The target is a universal stress protein from Alicyclobacillaceae, or possibly one domain of it.

Target sequence: MKRILYATDGSKSAQNAGQMAADIMNGFPEAQLIVLYVSTELAYPYNVGIEDYMEAERARAAEIETNVREELLSKFSPRTEFRYEVGRPALVICEVADEEDVDLVIVGSHGRNAIDRMFLGSVSNAVLQRSKQPVLVVKGV

Starting binder sequence: MESRIEIIAEIARQVAASPTQEAALNFSGRRGGRPERLVFQFDKDGGEDKFRLTRANRRELEELLAQDDSRNPPPLSLEEVIDELARA

Computed backbone of the complex, before any changes:
């Protein structure tokens, strides 16, 4: 195990996946962790300019990075890289996984806009269908 | 060589260490020259660890993801999961 991609949108499901990623890193001391946040520009709310929305999304990405680094810093800091990308989440996740030649992709079962009782959200389903690498879907709560 | 077995064993240990955490691990594979997915499910049914292996083509994977518990295969032990993977 050399490289693990953990993709997050900051949801509770993604936080559960992040904890699993950290625990797996303990089992593979040579592994590198890439933490990926993907923002979609097309989901901004009414009454907010696109520039203000993008600044809020960068702030969210920075908050996620801070939380991940604080949680991981005691054990994994030299083995962790954070990436911020903009695009369609499943496509970007699979592109980064291919680019970095990762050994495992880790995602939460649902995203920020998940519907209850579904086994998988649309992003995790699309990653499972598209990925050439093994995909771990973490179901939480 | 770090293998699929090591990945599966580590995930099973982490699920066992948590009272509520569940996961599914998907690998690409082949059967008789046809593409398939190997889906390992790590579930907590009534506080008991359950491991399931499903072999699915692309269409079957969509049906599995739609989730109908009545069609799930019977649970396996961790040793049985490892044995199934070694035969692939």
């Amino acid at each position: 195990m050399k490289r693990i991609l953990y993709a997050t949108d900051g949801s509770k499901s993604a936080q559960n996946a992040g904890q699993m990623a950290a625990d797996i890193m303990n089992g593979f001391p040579e592994a590198q962790l890439i933490v990926l946040y993907v923002s979609t520009e097309l989901a901004y709310p009414y009454n907010v300019g696109i520039e203000d929305y993008m600044e809020a999304e960068r702030a969210r990405a920075a908050e996620i990075e801070t939380n991940v680094r604080e949680e991981l810093l005691s054990k994994f800091s030299p083995r962790t890289e954070f990436r911020y990308e903009v695009g369609r989440p499943a496509l970007v996740i699979c592109e980064v996984a291919d680019e970095e030649d990762v050994d495992l992709v880790i995602v939460g079962s649902h995203g920020r806009n998940a519907i209850d009782r579904m086994f998988l959200g649309s992003v995790s389903n699309a990653v499972l269908q598209r990925s050439k690498q093994p995909v771990l879907v973490v179901k939480g709560v | 060589m770090e293998s699929r077995i090591e990945i599966i064993a580590e995930i099973a240990r982490q699920v066992a260490a948590s009272p509520t955490q569940e996961a599914a691990l998907n690998f690409s594979g082949r059967r008789g020259g046809r593409p398939e997915r190997l889906v390992f499910q790590f579930d907590k049914d009534g506080g008991e660890d359950k491991f399931r292996l499903t072999r699915a083509n692309r269409r079957e994977l969509e049906e599995l993801l739609a989730q109908d518990d009545s069609r799930n295969p019977p649970p396996l032990s961790l040793e049985e999961v490892i044995d199934e993977l070694a035969r692939a």

All structures and outcomes here are computed, not measured, so real binding may differ.

## Trial 1

What happens when the starting binder has glycine in place of Ile7, arginine in place of Pro19 and alanine in place of Phe27?

Result: The variant ranks far lower and cannot be placed reliably on the target. Ile7, in the first helix, originally meets the target's Met1, and Phe27, in the first strand, meets its Pro134. Loop residue Pro19 has no lasting contact. Stripping away hydrophobic side chains may hurt, as may loosening the helix and loop.

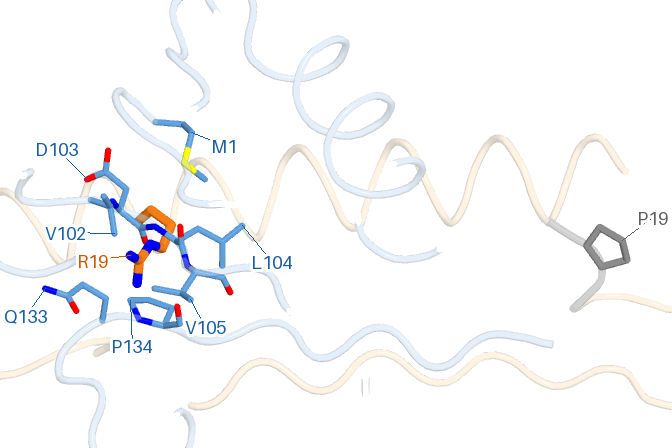
Arginine in place of Pro19, overlaid on the earlier pose, with the old side chain gray, the new one orange and target residues, including Met1, Leu104 and Pro134, blue. The close-ups each come from a single predicted structure, whose polar contacts are dashed; the discussion ignores those that don't recur across predictions.

## Trial 2

How does the starting binder fare with arginine in place of Gln14, tyrosine in place of Ala24 and valine in place of Asn26?

Result: Predicted affinity is higher, and this becomes the best design so far. On the first helix, Arg14 keeps the target's Met20 and Asp23 as neighbors and adds a salt bridge to Asp23. On the first strand, positions 24 and 26 retain their backbone hydrogen bonds to the target's Val137 and Val135. Tyr24 also reaches its Lys139, while Val26 offers its Leu128 a nonpolar partner. Any of these could contribute.

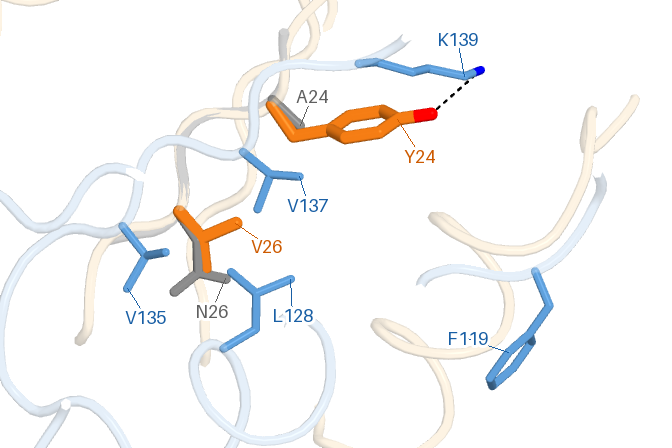
Tyrosine in place of Ala24 and valine in place of Asn26, with target Leu128, Val135, Val137 and Lys139.

## Trial 3

What comes of leucine in place of Arg37 and alanine in place of Glu62?

Result: The ranking is about level with the best design so far, which stays. Arg37, in the second strand, hydrogen-bonds to the target backbone at Leu128 and Gln129. Leucine's side chain cannot, so those bonds seem dispensable here. Position 62, in the second helix, only grazes the target's Gln129 either way.

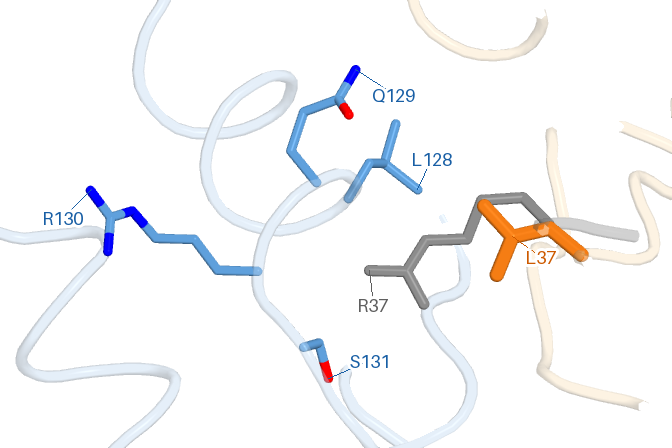
Leucine in place of Arg37, with target Leu128 and Gln129.

## Trial 4

How does the first strand respond to serine in place of Ala23, phenylalanine in place of Tyr24 and alanine in place of Leu25?

Result: Predicted affinity is much lower. Ser23, like alanine, merely brushes the target. Phe24 keeps its backbone bond but trades the target's Lys139 for Leu120, Leu128 and Val137. Ala25 still meets the target's Leu136, though its small side chain probably covers less of that hydrophobic surface.

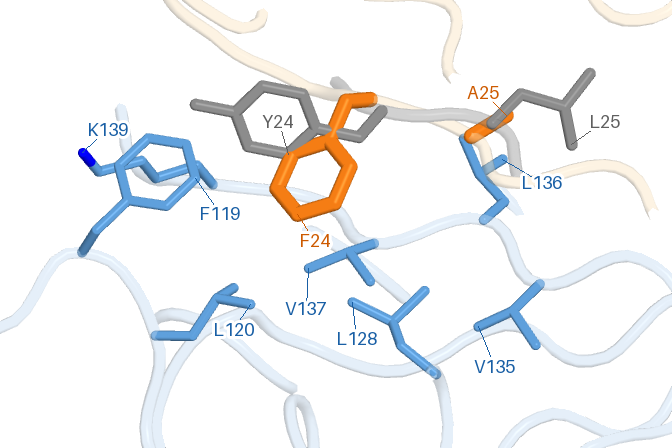
Phenylalanine in place of Tyr24 and alanine in place of Leu25, with target Leu120, Leu128, Leu136 and Lys139.

## Trial 5

What about phenylalanine in place of Arg14 and methionine in place of Leu25?

Result: This design ranks far lower. Phe14 leaves the target's Met20 and Asp23 for its Gly27 and Phe28, and the salt bridge goes. Met25 keeps the target's Leu136 and adds Val135. An uncharged ring may be a poor match for the acidic spot, but methionine could share the blame.

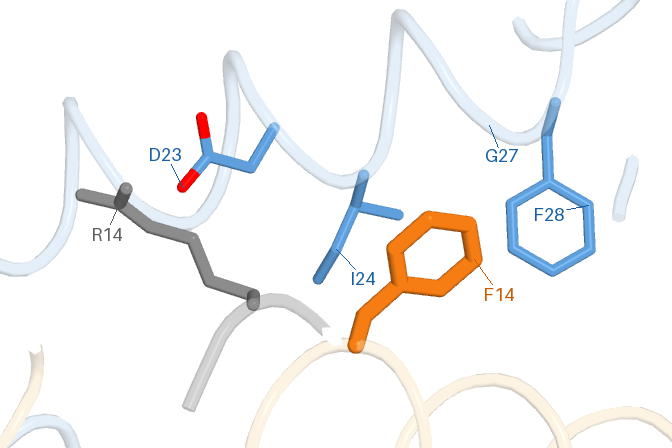
Phenylalanine in place of Arg14, with the old binder overlaid on the new pose, near target Asp23, Gly27 and Phe28.

## Trial 6

What follows from tyrosine in place of Glu22, valine in place of Leu25 and aspartate in place of Glu62?

Result: Predicted affinity is lower. In the loop before the first strand, Tyr22 keeps the backbone bond to the target's Lys139 but lacks glutamate's charge for a salt bridge. Val25 stays against the target's Leu136, and Asp62 gains a hydrogen bond to its Gln129. The binder's Arg14 also loses its salt bridge, so weaker charge pairing may contribute.

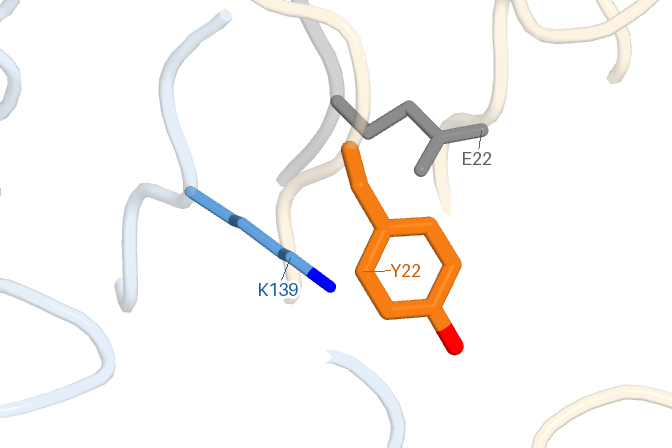
Tyrosine in place of Glu22, beside target Lys139.

## Trial 7

What is the effect of aspartate in place of Glu22, phenylalanine in place of Tyr24 and histidine in place of Val26?

Result: The variant ranks lower, although all three positions keep their backbone bonds. Asp22 loses the salt bridge to the target's Lys139, perhaps because it is too short. Phe24 adds side-chain contact with the target's Phe119 and Val137. His26 sets a polar ring against the target's Leu128, plausibly a poorer fit than valine.

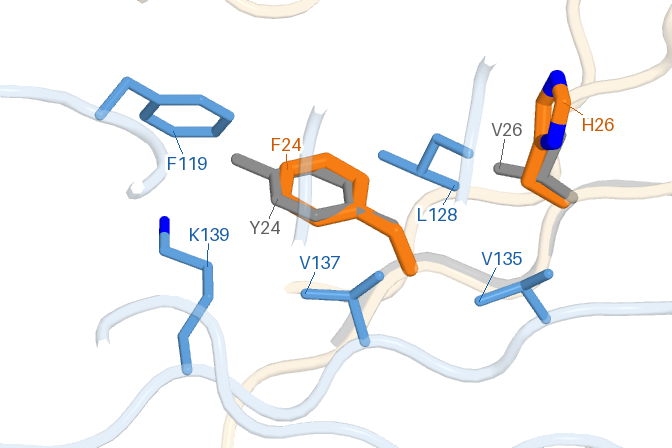
Phenylalanine in place of Tyr24 and histidine in place of Val26, with target Phe119, Leu128 and Val137.

## Trial 8

How does the binder do with isoleucine in place of Val26, valine in place of Phe27 and lysine in place of Arg37?

Result: Predicted affinity is essentially unchanged, and the swaps are not kept. Ile26, branched like valine, preserves the same contacts. Val27 nearly loses touch with the target's Pro134, and Lys37 bonds to the target backbone at Leu128 but no longer at Gln129. Elsewhere, the binder's Asp43 gains a salt bridge to the target's Lys139 while Arg14 loses its own, so the changes may offset one another.

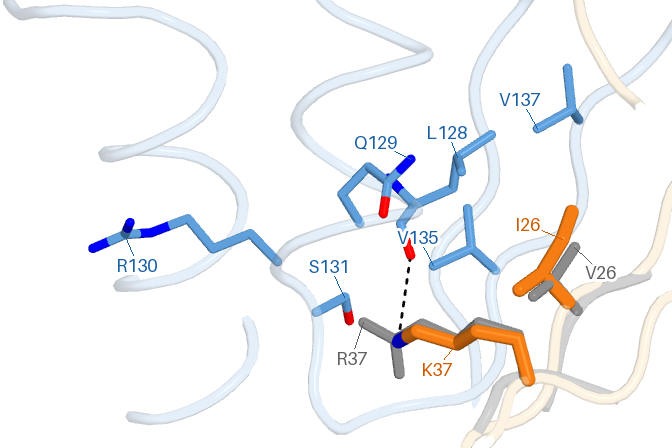
Isoleucine in place of Val26 and lysine in place of Arg37, with target Leu128, Gln129 and Val135.

## Trial 9

What happens with isoleucine in place of Leu25, leucine in place of Val26 and alanine in place of Gln67?

Result: It ranks far lower. Ile25 and Leu26 still meet the target's Leu136 and Leu128, respectively, and loop position 67 is marginal before and after. The binder's first helix loses some contacts and gains others. Side-chain shape may matter, but the contacts do not explain so large a drop.

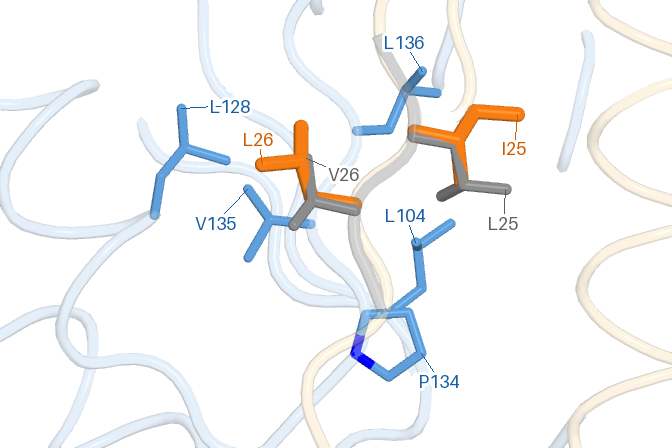
Isoleucine in place of Leu25 and leucine in place of Val26, with target Leu128 and Leu136.

## Trial 10

What about tryptophan in place of Leu25 and lysine in place of Ala66?

Result: Predicted affinity is lower. Trp25 keeps contact with the target's Leu136, while position 66, in the second helix, stays clear of the target. The binder's Ile7 and Ile11 lose the target's Met1 and Leu136, respectively, suggesting that the bulky ring may nudge the first helix.

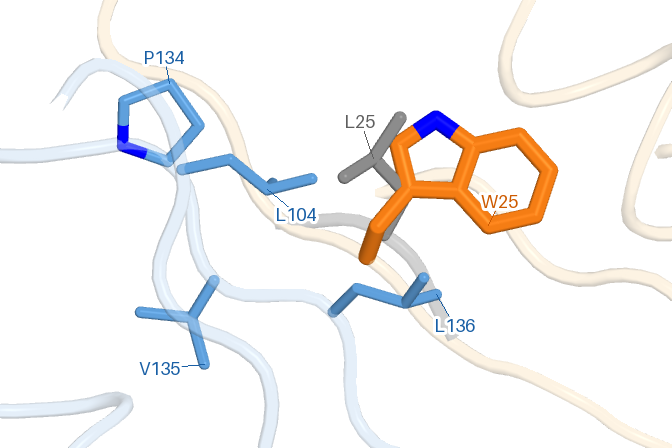
Tryptophan in place of Leu25, with target Leu104 and Leu136.

## Trial 11

What comes of valine in place of Ile11 and arginine in place of Ala66?

Result: The variant ranks higher and becomes the best design so far. Val11 holds the first helix's contact with the target's Leu136, and Arg66 just reaches its Phe119. The binder's Ile7 now meets the target's Leu104, and Tyr24 meets its Leu120. The smaller valine may let the helix settle better, though its effect is not isolated.

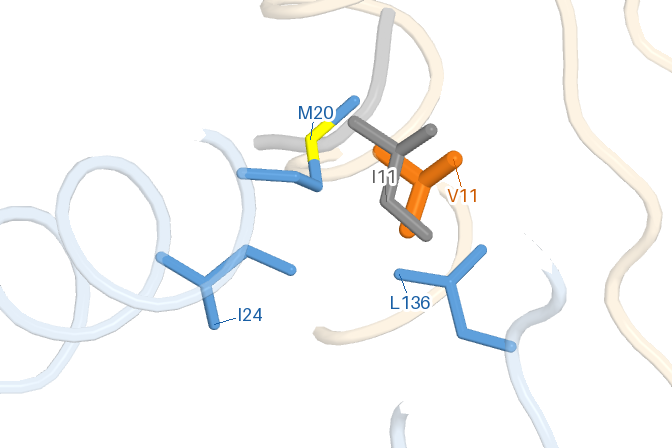
Valine in place of Ile11, with target Met20, Ile24 and Leu136.

## Trial 12

How does the binder fare with isoleucine in place of Val15, arginine in place of Pro19 and proline in place of Ser28?

Result: Predicted affinity is lower. Ile15, on the first helix, turns a glancing contact with the target's Met20 into a firmer one, while the binder's Gln21 loses that residue. Arg19 finds no steady partner. Loop residue Pro28 gives up serine's hydrogen bond to the target's Ser131 backbone and extends from Lys132 to Gln133 and Pro134. Crowding near Met20 is one possible cause.

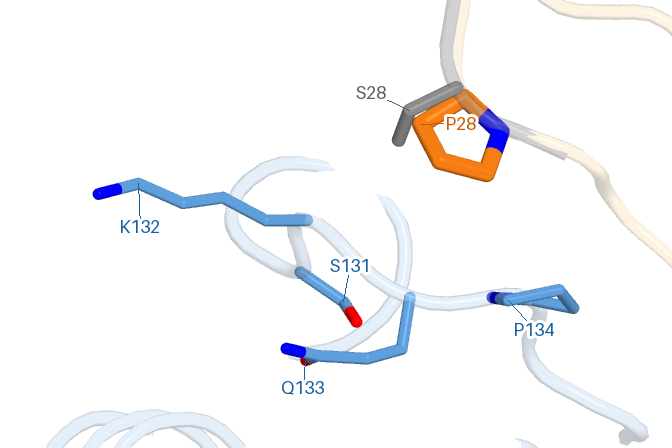
Proline in place of Ser28, with target Ser131 through Pro134.

## Trial 13

What if isoleucine in place of Val15 and proline in place of Ser28 come with threonine in place of Gln21?

Result: This too ranks lower. Ile15 and Pro28 make the same contacts as in trial 12. In its loop, Gln21 lies against the target's Met20 and hydrogen-bonds to Asn16 and the Lys139 backbone. The shorter threonine loses these bonds, which may add to any cost from Ile15.

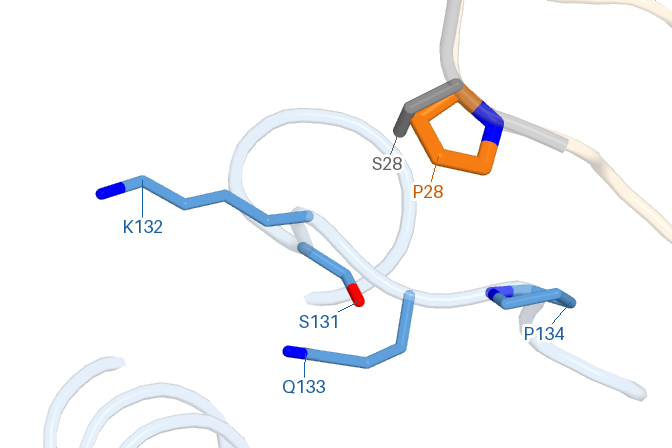
Proline in place of Ser28, near target Lys132, Gln133 and Pro134.

## Trial 14

What follows from leucine in place of Ile8, proline in place of Ser28 and methionine in place of Leu38?

Result: Predicted affinity is higher, making this the best design so far. Pro28 again trades serine's hydrogen bond for broader contact along the target's Lys132 to Pro134. The binder's Arg14 and Arg58 gain hydrogen bonds with the target's Asp23 and Gln129, respectively. Positions 8 (first helix) and 38 (second strand) stay off the interface, so any effect is probably through the fold. Proline's companions may explain the two preceding drops.

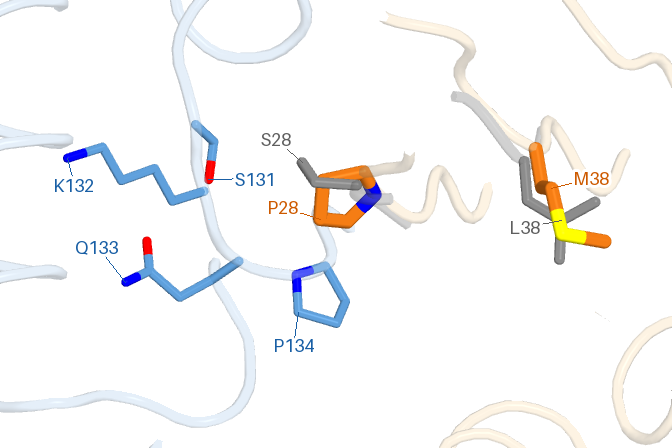
Proline in place of Ser28 and methionine in place of Leu38, with target Ser131 through Pro134.

## Trial 15

What is the effect of methionine in place of Arg4 and arginine in place of Pro19?

Result: The design ranks far lower. Neither position 4, in the first helix, nor position 19 makes lasting contact before or after, so direct contacts offer no explanation. Every variant with Arg19 ranks lower, hinting that rigid proline helps shape this loop.

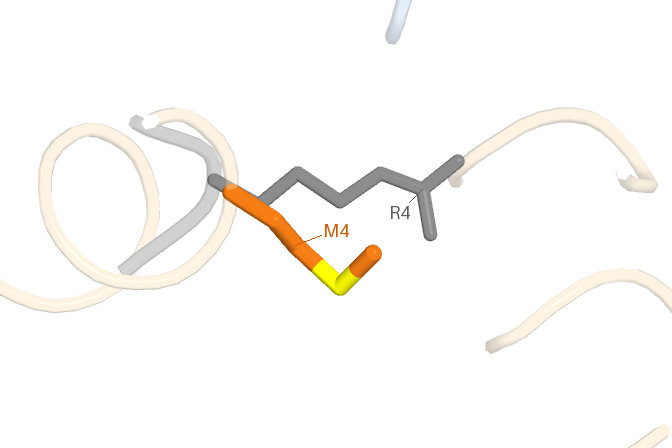
Methionine in place of Arg4, with no target residue close enough to draw.

## Trial 16

What happens with phenylalanine in place of Glu2, arginine in place of Glu22 and methionine in place of Leu25?

Result: Predicted affinity is much lower. Position 2, near the chain's start, has no steady contact either way, and Met25 stays against the target's Leu136. Arg22 keeps the backbone bond and reaches the target's Phe119, but replaces the salt bridge to Lys139 with a probably unfavorable pairing of positive charges.

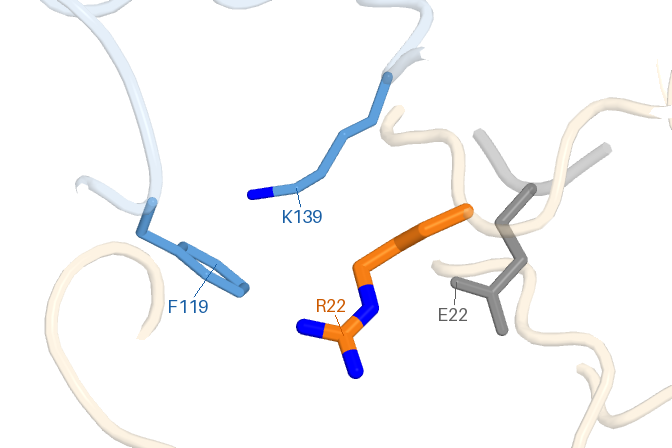
Arginine in place of Glu22, with target Phe119 and Lys139.

## Trial 17

How does the binder do with tyrosine in place of Gln21, phenylalanine in place of Val26 and isoleucine in place of Arg37?

Result: It ranks far lower. Tyr21 rests against the target's Gln19 and Met20 without glutamine's hydrogen bonds. Phe26 adds the target's Val137, but the binder's Tyr24 loses side-chain contact there, suggesting crowding. Ile37 drops arginine's hydrogen bonds, a loss tolerated in trial 3, so the other swaps seem likelier causes.

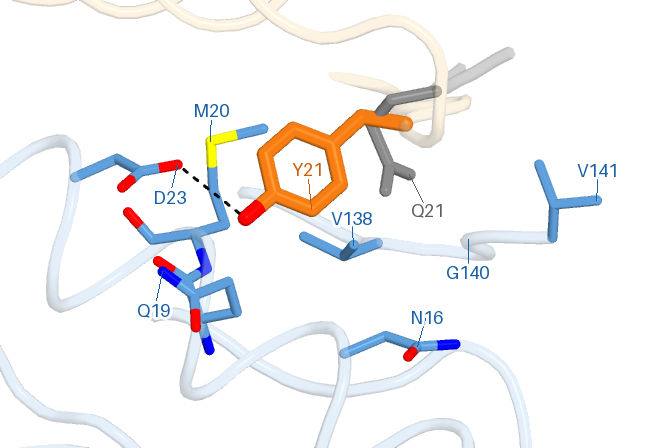
Tyrosine in place of Gln21, with target Asn16, Gln19 and Met20.

## What this target wants

The best design comes from trial 14, carries the swaps of trials 2, 11 and 14, and ranks far higher than the start.

Final binder sequence: MESRIEILAEVARRVAASPTQEAYLVFPGRRGGRPERMVFQFDKDGGEDKFRLTRANRRELEELLRQDDSRNPPPLSLEEVIDELARA

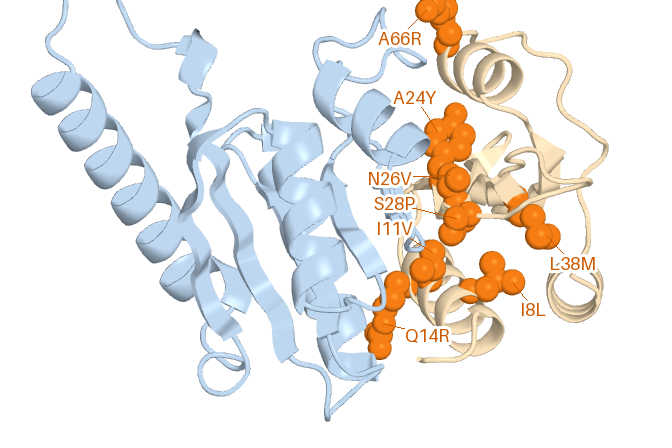
The final complex, with the target pale blue, the binder pale orange and side chains that differ from the start as orange spheres.

The predictions favor a binder whose positions 22, 24 and 26 pair backbone to backbone with the target's Lys139, Val137 and Val135. Along this stretch they favor glutamate at 22 for its salt bridge, tyrosine at 24, leucine at 25 against the target's Leu136, and valine or isoleucine at 26 against its Leu128. Phe27 and Pro28 extend the contact around the target's Pro134.

On the binder's first helix, they favor nonpolar Ile7 and Val11 against the target's Leu104 and Leu136, and arginine at 14 beside its Asp23. The binder's Gln21 supplies hydrogen bonds, and its Leu61 and Leu65 cover the target's Leu128. Position 37 appears more forgiving.

The predictions disfavor replacing the binder's Pro19, Gln21, Glu22 or Leu25, putting isoleucine at 15, or putting a ring at 14 or 26. Because swaps always come in groups, these preferences are inferences from combinations.